Client: The target is a bacterial class II aldolase/adducin N-terminal domain-containing protein, with this sequence: MLLERERRQVAEYGRMLLMEGLTKGTSGNLSVIDRNRQLVAIKPSAVEYLEALPEDVAVVDLEGRQVEGPWKPSSEMPMHLALYRERPDIGAVIHTHSPFATTFACLEREIPPVHYLVAIAGPQVPCVPYAPFGSDALAESAAEGIGCGKALLLAHHGLVTVGADMAEAFSVAQAVEFVAEIAWRVSCVAMPPVLSSEQLEDALRRMSGYGRSTRAGEEGS

The starting design is a 64-residue minibinder: MKKELKKELKSFLRNAFESLVDAKQFLKRNAGKVSVEEFYSLKNAIDEGMEGIMDLFIEVRKAR

This is the structural model for those sequences.
Amino acid sequence: MLLERERRQVAEYGRMLLMEGLTKGTSGNLSVIDRNRQLVAIKPSAVEYLEALPEDVAVVDLEGRQVEGPWKPSSEMPMHLALYRERPDIGAVIHTHSPFATTFACLEREIPPVHYLVAIAGPQVPCVPYAPFGSDALAESAAEGIGCGKALLLAHHGLVTVGADMAEAFSVAQAVEFVAEIAWRVSCVAMPPVLSSEQLEDALRRMSGYGRSTRAGEEGS
Amino acid sequence: MKKELKKELKSFLRNAFESLVDAKQFLKRNAGKVSVEEFYSLKNAIDEGMEGIMDLFIEVRKAR
Repeated sequence: MLLERERRQVAEYGRMLLMEGLTKGTSGNLSVIDRNRQLVAIKPSAVEYLEALPEDVAVVDLEGRQVEGPWKPSSEMPMHLALYRERPDIGAVIHTHSPFATTFACLEREIPPVHYLVAIAGPQVPCVPYAPFGSDALAESAAEGIGCGKALLLAHHGLVTVGADMAEAFSVAQAVEFVAEIAWRVSCVAMPPVLSSEQLEDALRRMSGYGRSTRAGEEGS
Repeated sequence: MKKELKKELKSFLRNAFESLVDAKQFLKRNAGKVSVEEFYSLKNAIDEGMEGIMDLFIEVRKAR
């Protein structure tokens, strides 16, 4: 099976998105690139996460031509490919309609940095203007808007996260949704006080290795 | 198996899965009210249930 490891990751992390409540039904999509082969494993458009197997996952080239798989790729494929072209360091892309990140997307606002965990998403989680799903305009907007960060909001649509691999893209999706919920709750009672850029940078350094702690038992628990 | 029966079984399985997601989110929001051992025991049991439902969903998809 072509890209067997990458297709297995798409199926498995798609299930994990459901299990963590980050997506429902067939909404959202995710992909993994093999840079050596210049091929992308991407969620199929017609298969529910609950029943997706690795053989259901589509394989496409960087021009969007399908190479393998019984189902058409996600209609959001143009956006995934644009992100891979924009940043060679991106190895995985996740797109969700998770409710709290999407709340800020519908407000057309950045998620205010009320909690230090959002620092793994970069200096900010910006919101790019509305464009129709599956359009080249949306793909261009996302590629321009991601900058050097790992997350952005699509106005009136949802969240996009990226990472060097699927584990990172997934961790960013979890952190952004977690902080978005807190930001929404704080905003309901007050103008949210936020962390400074220096405080976020310090938090990121501590999380990324200089004072890094191992989260023992997190997977097995 | 008739197409209508498959549709109904998948609907029940989807509802059961969503209920477990809700239960997991409830457990996480109340993590401070249980011991660390109880939290991880319950979280792991819920995750296993969700995986079992996914396996059942696949079996219904494959059924003739």

How does it sit?

Consultant: Two helices lie against the target. Binder F17, M50, M54 and F57 cover a nonpolar patch around target M19 and L50, while binder K10, R14, K24, K28 and R61 pair with nearby acidic residues. Every structure and every effect on binding here comes from computation, not experiment.

Client: The first trial makes R14E and F57Y. R14 forms a salt bridge with target E48 and touches L50; F57 rests on target E48, L50 and E51. Is binding preserved?

Consultant: No, it's predicted to fall, and no reliable pose emerges. A glutamate facing target E48 could turn attraction into repulsion, though the tyrosine may contribute.

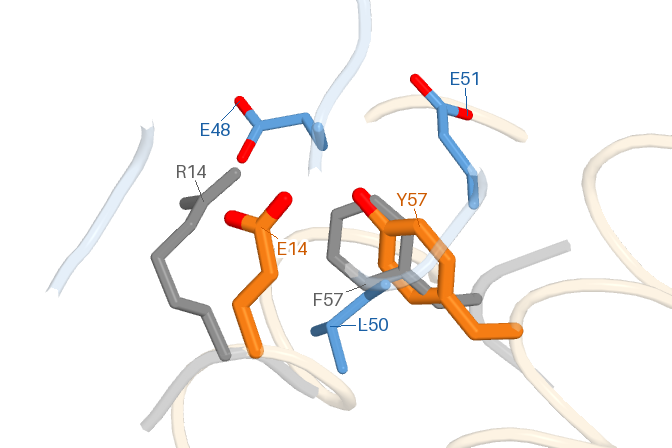
Binder R14E and F57Y near target E48, L50 and E51, with old side chains gray, new ones orange and target residues blue. The close-ups each come from a single predicted structure, whose polar contacts are dashed; the text counts only contacts that most of the models share.

Client: Take F17V and M54F. F17 contacts target L18, M19 and L50, and M54 contacts target R15, M19 and L50. Do they hurt?

Consultant: No, predicted binding is essentially unchanged, so the start remains the parent, the design each trial builds on. V17 reaches only target L50, and F54 lies against target R15 and L50. One larger side chain may offset one smaller.

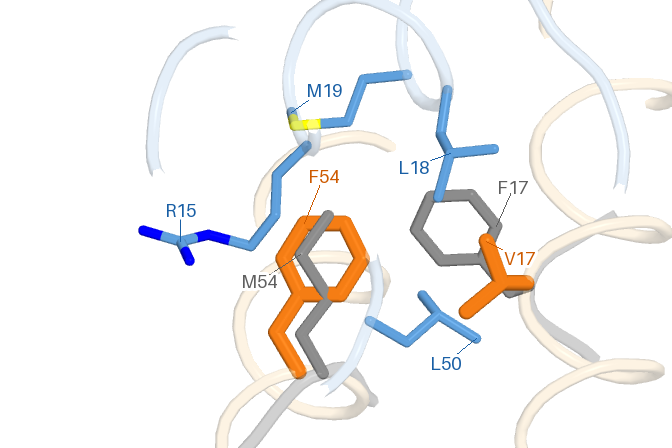
Binder F17V and M54F beside target R15, L18, M19 and L50.

Client: R14S and K24H replace the partners of target E48 and E20. Upgrade or downgrade?

Consultant: A predicted downgrade, with no dependable placement. Serine is short and histidine mostly neutral, so probably neither sustains a salt bridge.

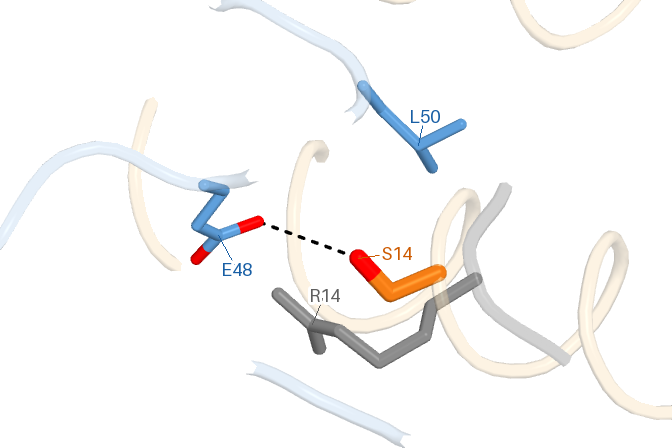
Binder R14S near target E48 and L50.

Client: K24Q changes that partner of target E20 again, and I58A trims a residue touching target E51 and L53. Would this bind less well than the parent?

Consultant: Yes, far less well in the prediction, and its position is uncertain. Lost charge, lost nonpolar contact or both could be responsible.

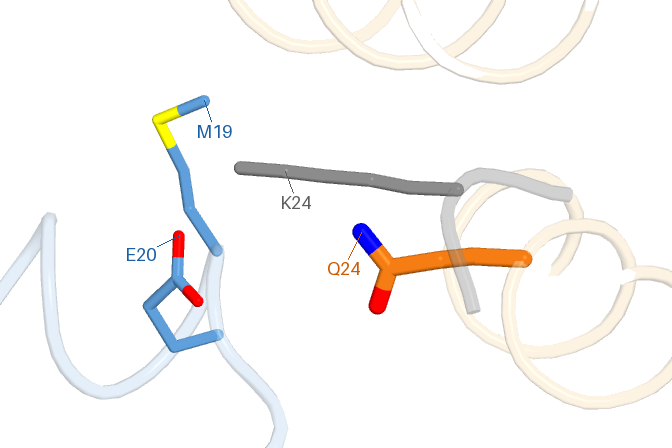
Binder K24Q near target M19 and E20.

Client: R29 has no steady target contact, and M50 leans on target M19. How would R29P with M50K change the interaction?

Consultant: It's expected to weaken, leaving no clear pose. Proline can disrupt the first helix, and lysine puts a charge by a nonpolar patch; either might suffice.

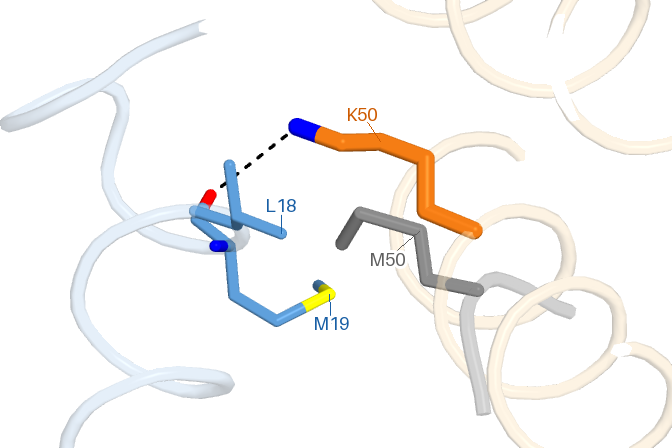
Binder M50K near target L18 and M19.

Client: Q25 hydrogen-bonds to the backbone of target E20, and K28 pairs with its charge. Does binding survive Q25L with K28H?

Consultant: Yes, it's essentially preserved in the model, and the parent stays. Neither new residue holds a steady contact, so those links look dispensable, perhaps because binder K24 is still available to target E20.

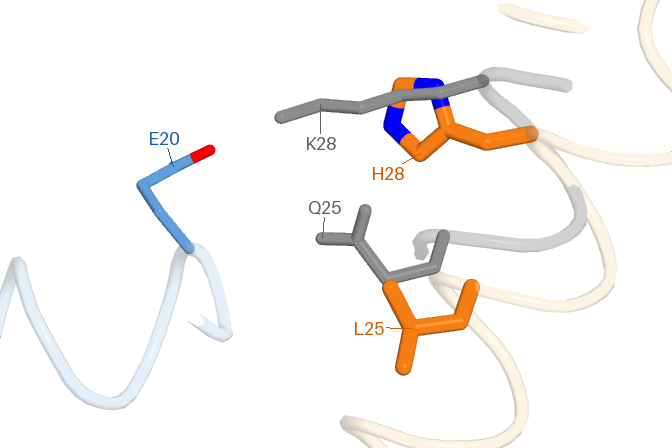
Binder Q25L and K28H near target E20.

Client: F17Y adds a hydroxyl to the ring on target L18, M19 and L50. R61A removes an arginine that touches target E51, hydrogen-bonds to its backbone and pairs with target D56. Is that harmful?

Consultant: Yes, predicted binding suffers badly, and no pose is convincing. Alanine cannot make the arginine's polar links, and the hydroxyl may suit the patch poorly.

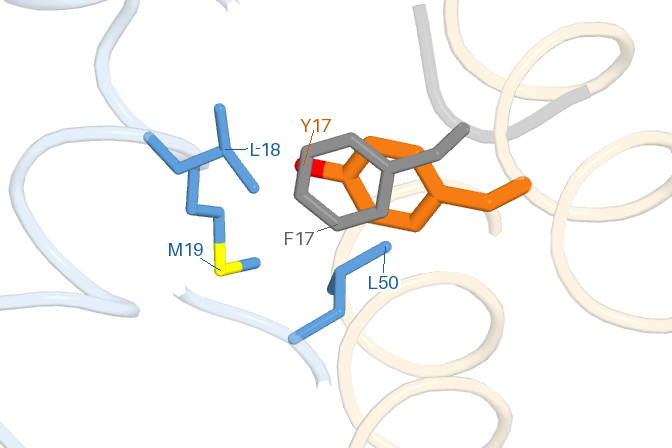
Binder F17Y beside target L18, M19 and L50.

Client: V21 only grazes target L18, M19 and G21, while M54 sits on target R15, M19 and L50. Is V21T with M54L a step up or down?

Consultant: Down, by the prediction, with the placement unresolved. Threonine adds polarity near the patch, and branched leucine may fit differently from methionine, but no contacts are available to settle it.

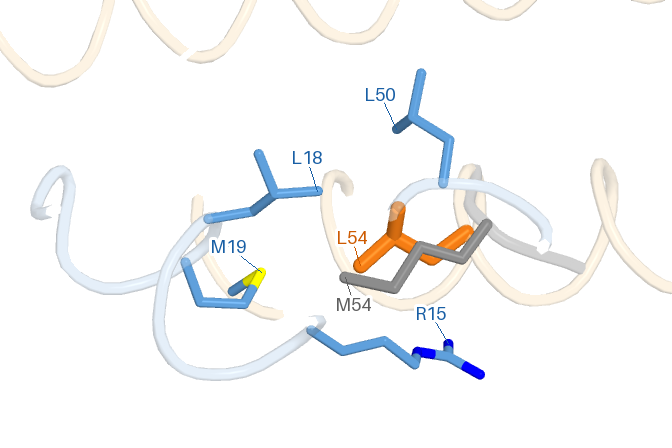
Binder M54L beside target R15, L18, M19 and L50.

Client: V21D changes that lightly touching valine, and R61F replaces the partner of target E51 and D56. Would binding be weaker?

Consultant: Yes, it's modelled as weaker, without a trustworthy pose. Both mutations make the binder more negative against an acidic surface, which may explain it.

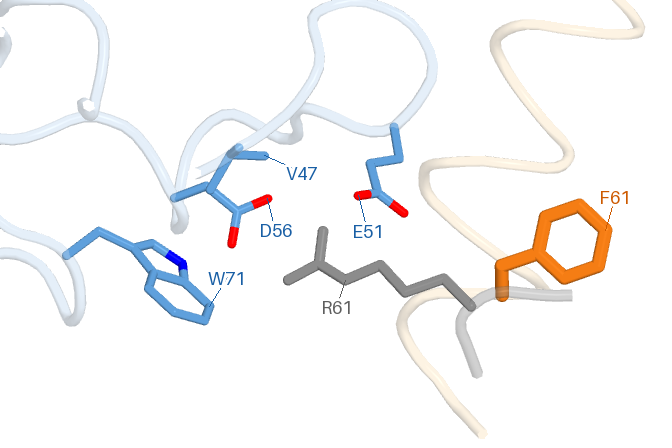
Binder R61F, with the variant laid onto the parent's pose, near target V47, E51, D56 and W71.

Client: The binder's own E51 touches target M19, and M54 touches target R15, M19 and L50. What would E51W with M54F do?

Consultant: It should strengthen the interaction, according to the prediction, and this becomes the parent. Both rings keep their predecessors' partners. Broad aromatic faces probably cover target M19 better, and an acid is gone too. M54F was neutral alongside F17V, but neither mutation is tested alone.

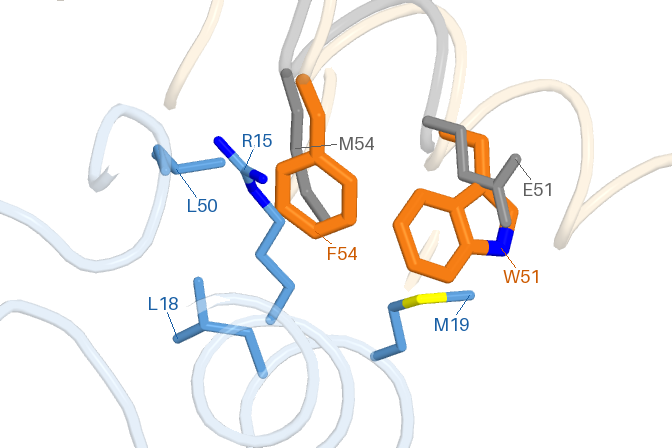
Binder E51W and M54F beside target R15, L18, M19 and L50.

Client: On that parent, F17V shrinks the ring contacting target L18, M19 and L50, and E59Q changes a residue with no steady contact. Is binding preserved?

Consultant: Preserved and improved, as computed, so both carry forward. V17 touches only target L50 and Q59 stays off the interface, but binder W51 now reaches target R15. The smaller valine may let the new rings settle, or shedding a negative charge may help.

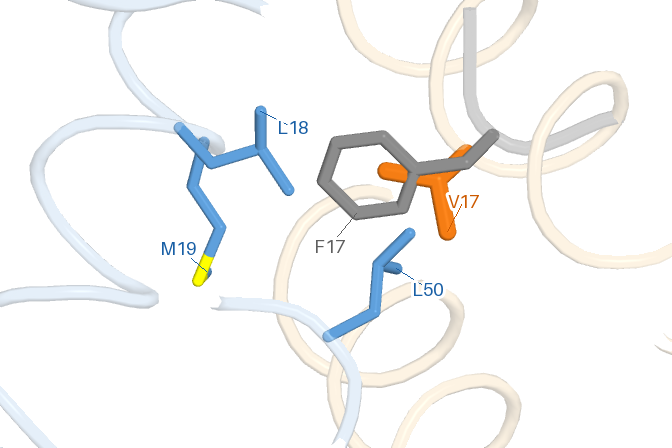
Binder F17V beside target L18, M19 and L50.

Client: D47 touches target M19, close to the like charge of target E20, and F57 now lies on target L50 and E51. Does D47E with F57Y hurt?

Consultant: Yes, the predicted loss is large. E47 keeps the same neighbours, and Y57 even adds a hydrogen bond to target E48. The contacts don't explain the drop, but an added bond is evidently no guarantee.

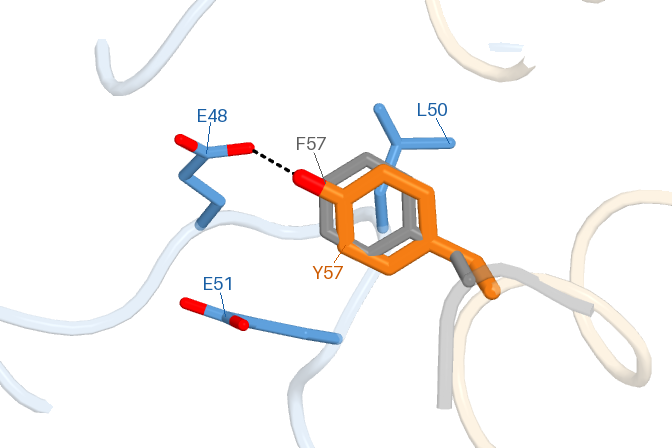
Binder F57Y near target E48, L50 and E51.

Client: K24 pairs with target E20 and hydrogen-bonds to the backbone of target M19. F54 covers target R15, M19 and L50. Is K24R with F54Y an upgrade or a downgrade?

Consultant: A steep predicted downgrade, with no reliable pose. Arginine keeps the charge but changes the geometry, and tyrosine may bury a hydroxyl without a partner.

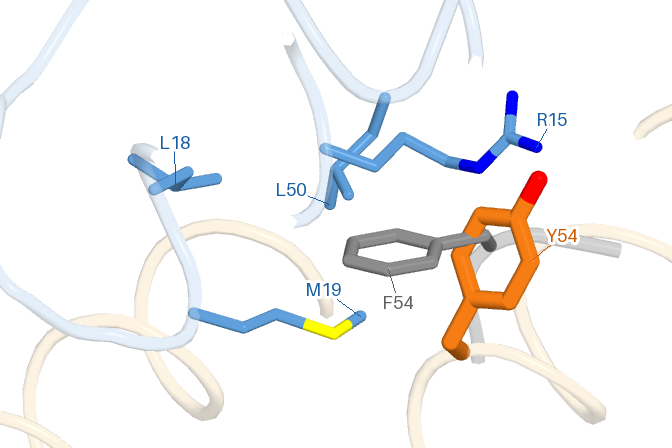
Binder F54Y beside target R15, L18, M19 and L50.

Client: D47K and R61E reverse two charges: D47 sits by target M19 and E20, and R61 holds target E51 and D56. Would this bind less well?

Consultant: Yes, far less well in the model, and the pose changes. K47 pairs with target E51, while E61 ends up near the like charge of target E20. Losing the arginine's anchor plausibly lets the binder shift.

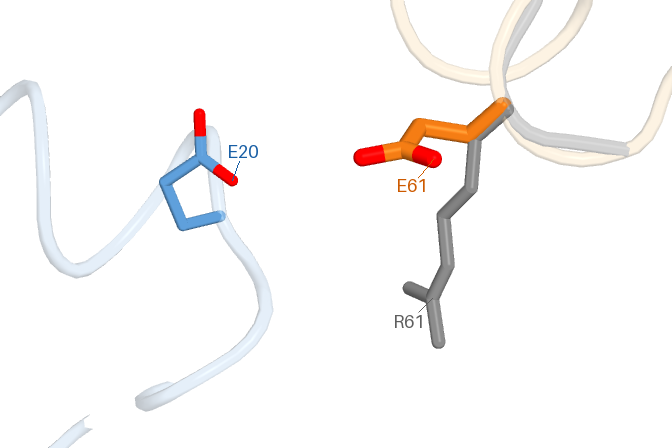
Binder R61E near target E20, with the old binder laid onto the new pose.

Client: K24 links to target M19 and E20, and I58 now touches target L53. How would K24W with I58W affect things?

Consultant: They're predicted to weaken binding greatly, and the placement becomes unclear. Tryptophan cannot form the lysine's salt bridge, and either ring may be too bulky.

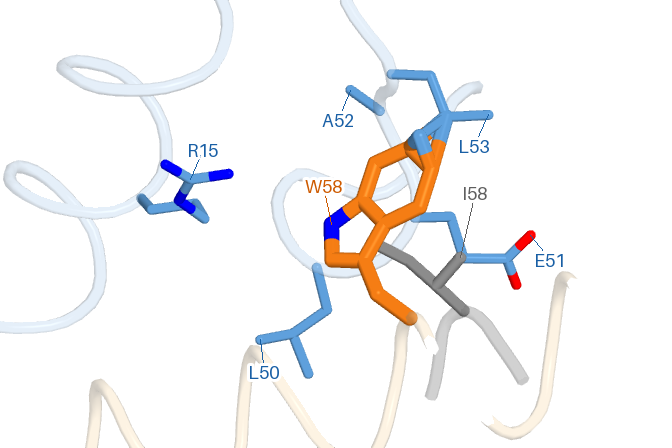
Binder I58W near target R15, L50, E51, A52 and L53.

Client: K28R alters a partner of target E20, and F54H swaps the ring on target R15, M19 and L50. Does binding hold up?

Consultant: No, it's computed to fall sharply. R28 hardly reaches target E20. H54 touches target R15 and hydrogen-bonds to it and to the backbone of target L50, but leaves target M19. Binder D47 also loses target M19, and binder W51 loses target R15 and M16. Since K28H was tolerated earlier, I suspect the polar ring at 54.

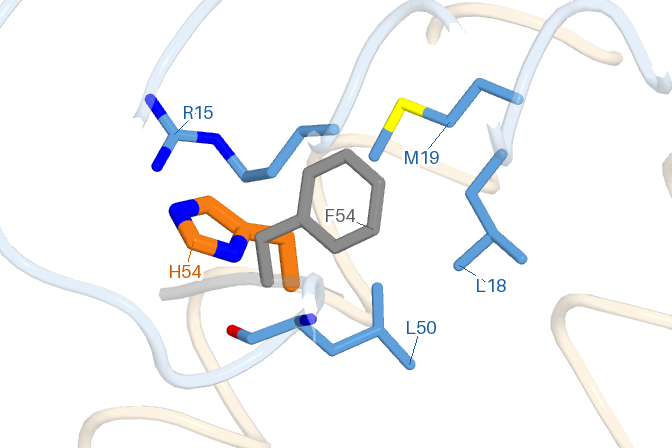
Binder F54H beside target R15, L18, M19 and L50.

Client: F57 rests on target L50 and E51, and I58 on target L53. Does trimming them with F57A and I58V do damage?

Consultant: No, it's predicted to help, and both are kept. A57 still touches target L50, and V58 meets target E51 and L53. Binder K10 gains a salt bridge with target E48 and rests against target E51, while binder V17 loses target L50. Less bulk may let this end seat better.

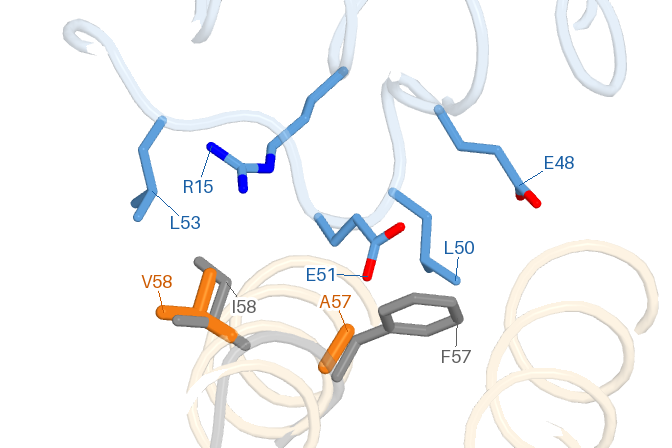
Binder F57A and I58V near target R15, E48, L50, E51 and L53.

Client: Which design is best overall?

Consultant: That one, with F17V, E51W, M54F, F57A, I58V and E59Q. Its modelled interface is confident, and predicted binding is far better than at the start. Its sequence is: MKKELKKELKSFLRNAVESLVDAKQFLKRNAGKVSVEEFYSLKNAIDEGMWGIFDLAVQVRKAR

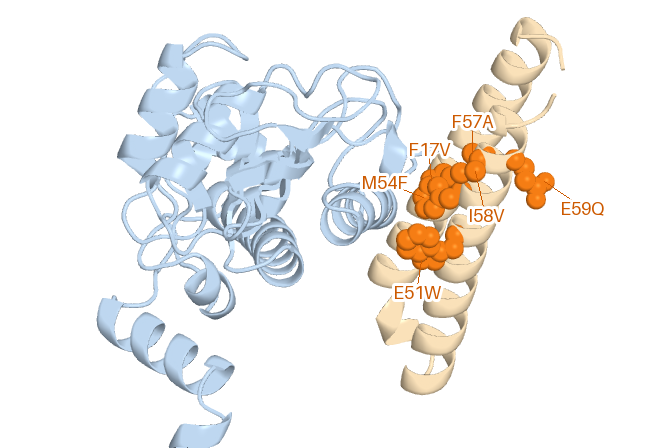
The final complex, with the target pale blue, the binder pale orange and side chains that differ from the start as orange spheres.

Client: So what does this target want?

Consultant: The predictions favor a nonpolar centre ringed by positive charge. Binder W51 and F54 lay aromatic faces over target R15 and M19, extending to target M16, L18 and L50, while binder V21 and M50 also cover target M19. With those rings present, small nonpolar residues suit binder positions 17, 57 and 58.

At the rim, the predictions favor binder K10 and R14 facing target E48, K24 facing target E20, and R61 holding target E51 and D56. Binder Q25 and K28 appear more negotiable.

They argue against replacing R14, K24 or R61, and against polar rings at 54, tyrosine at 17 or 57, tryptophan at 58, polar residues at 21, lysine at 50 and proline within a helix. Mutations always came in pairs, so each of these single-position lessons is an inference.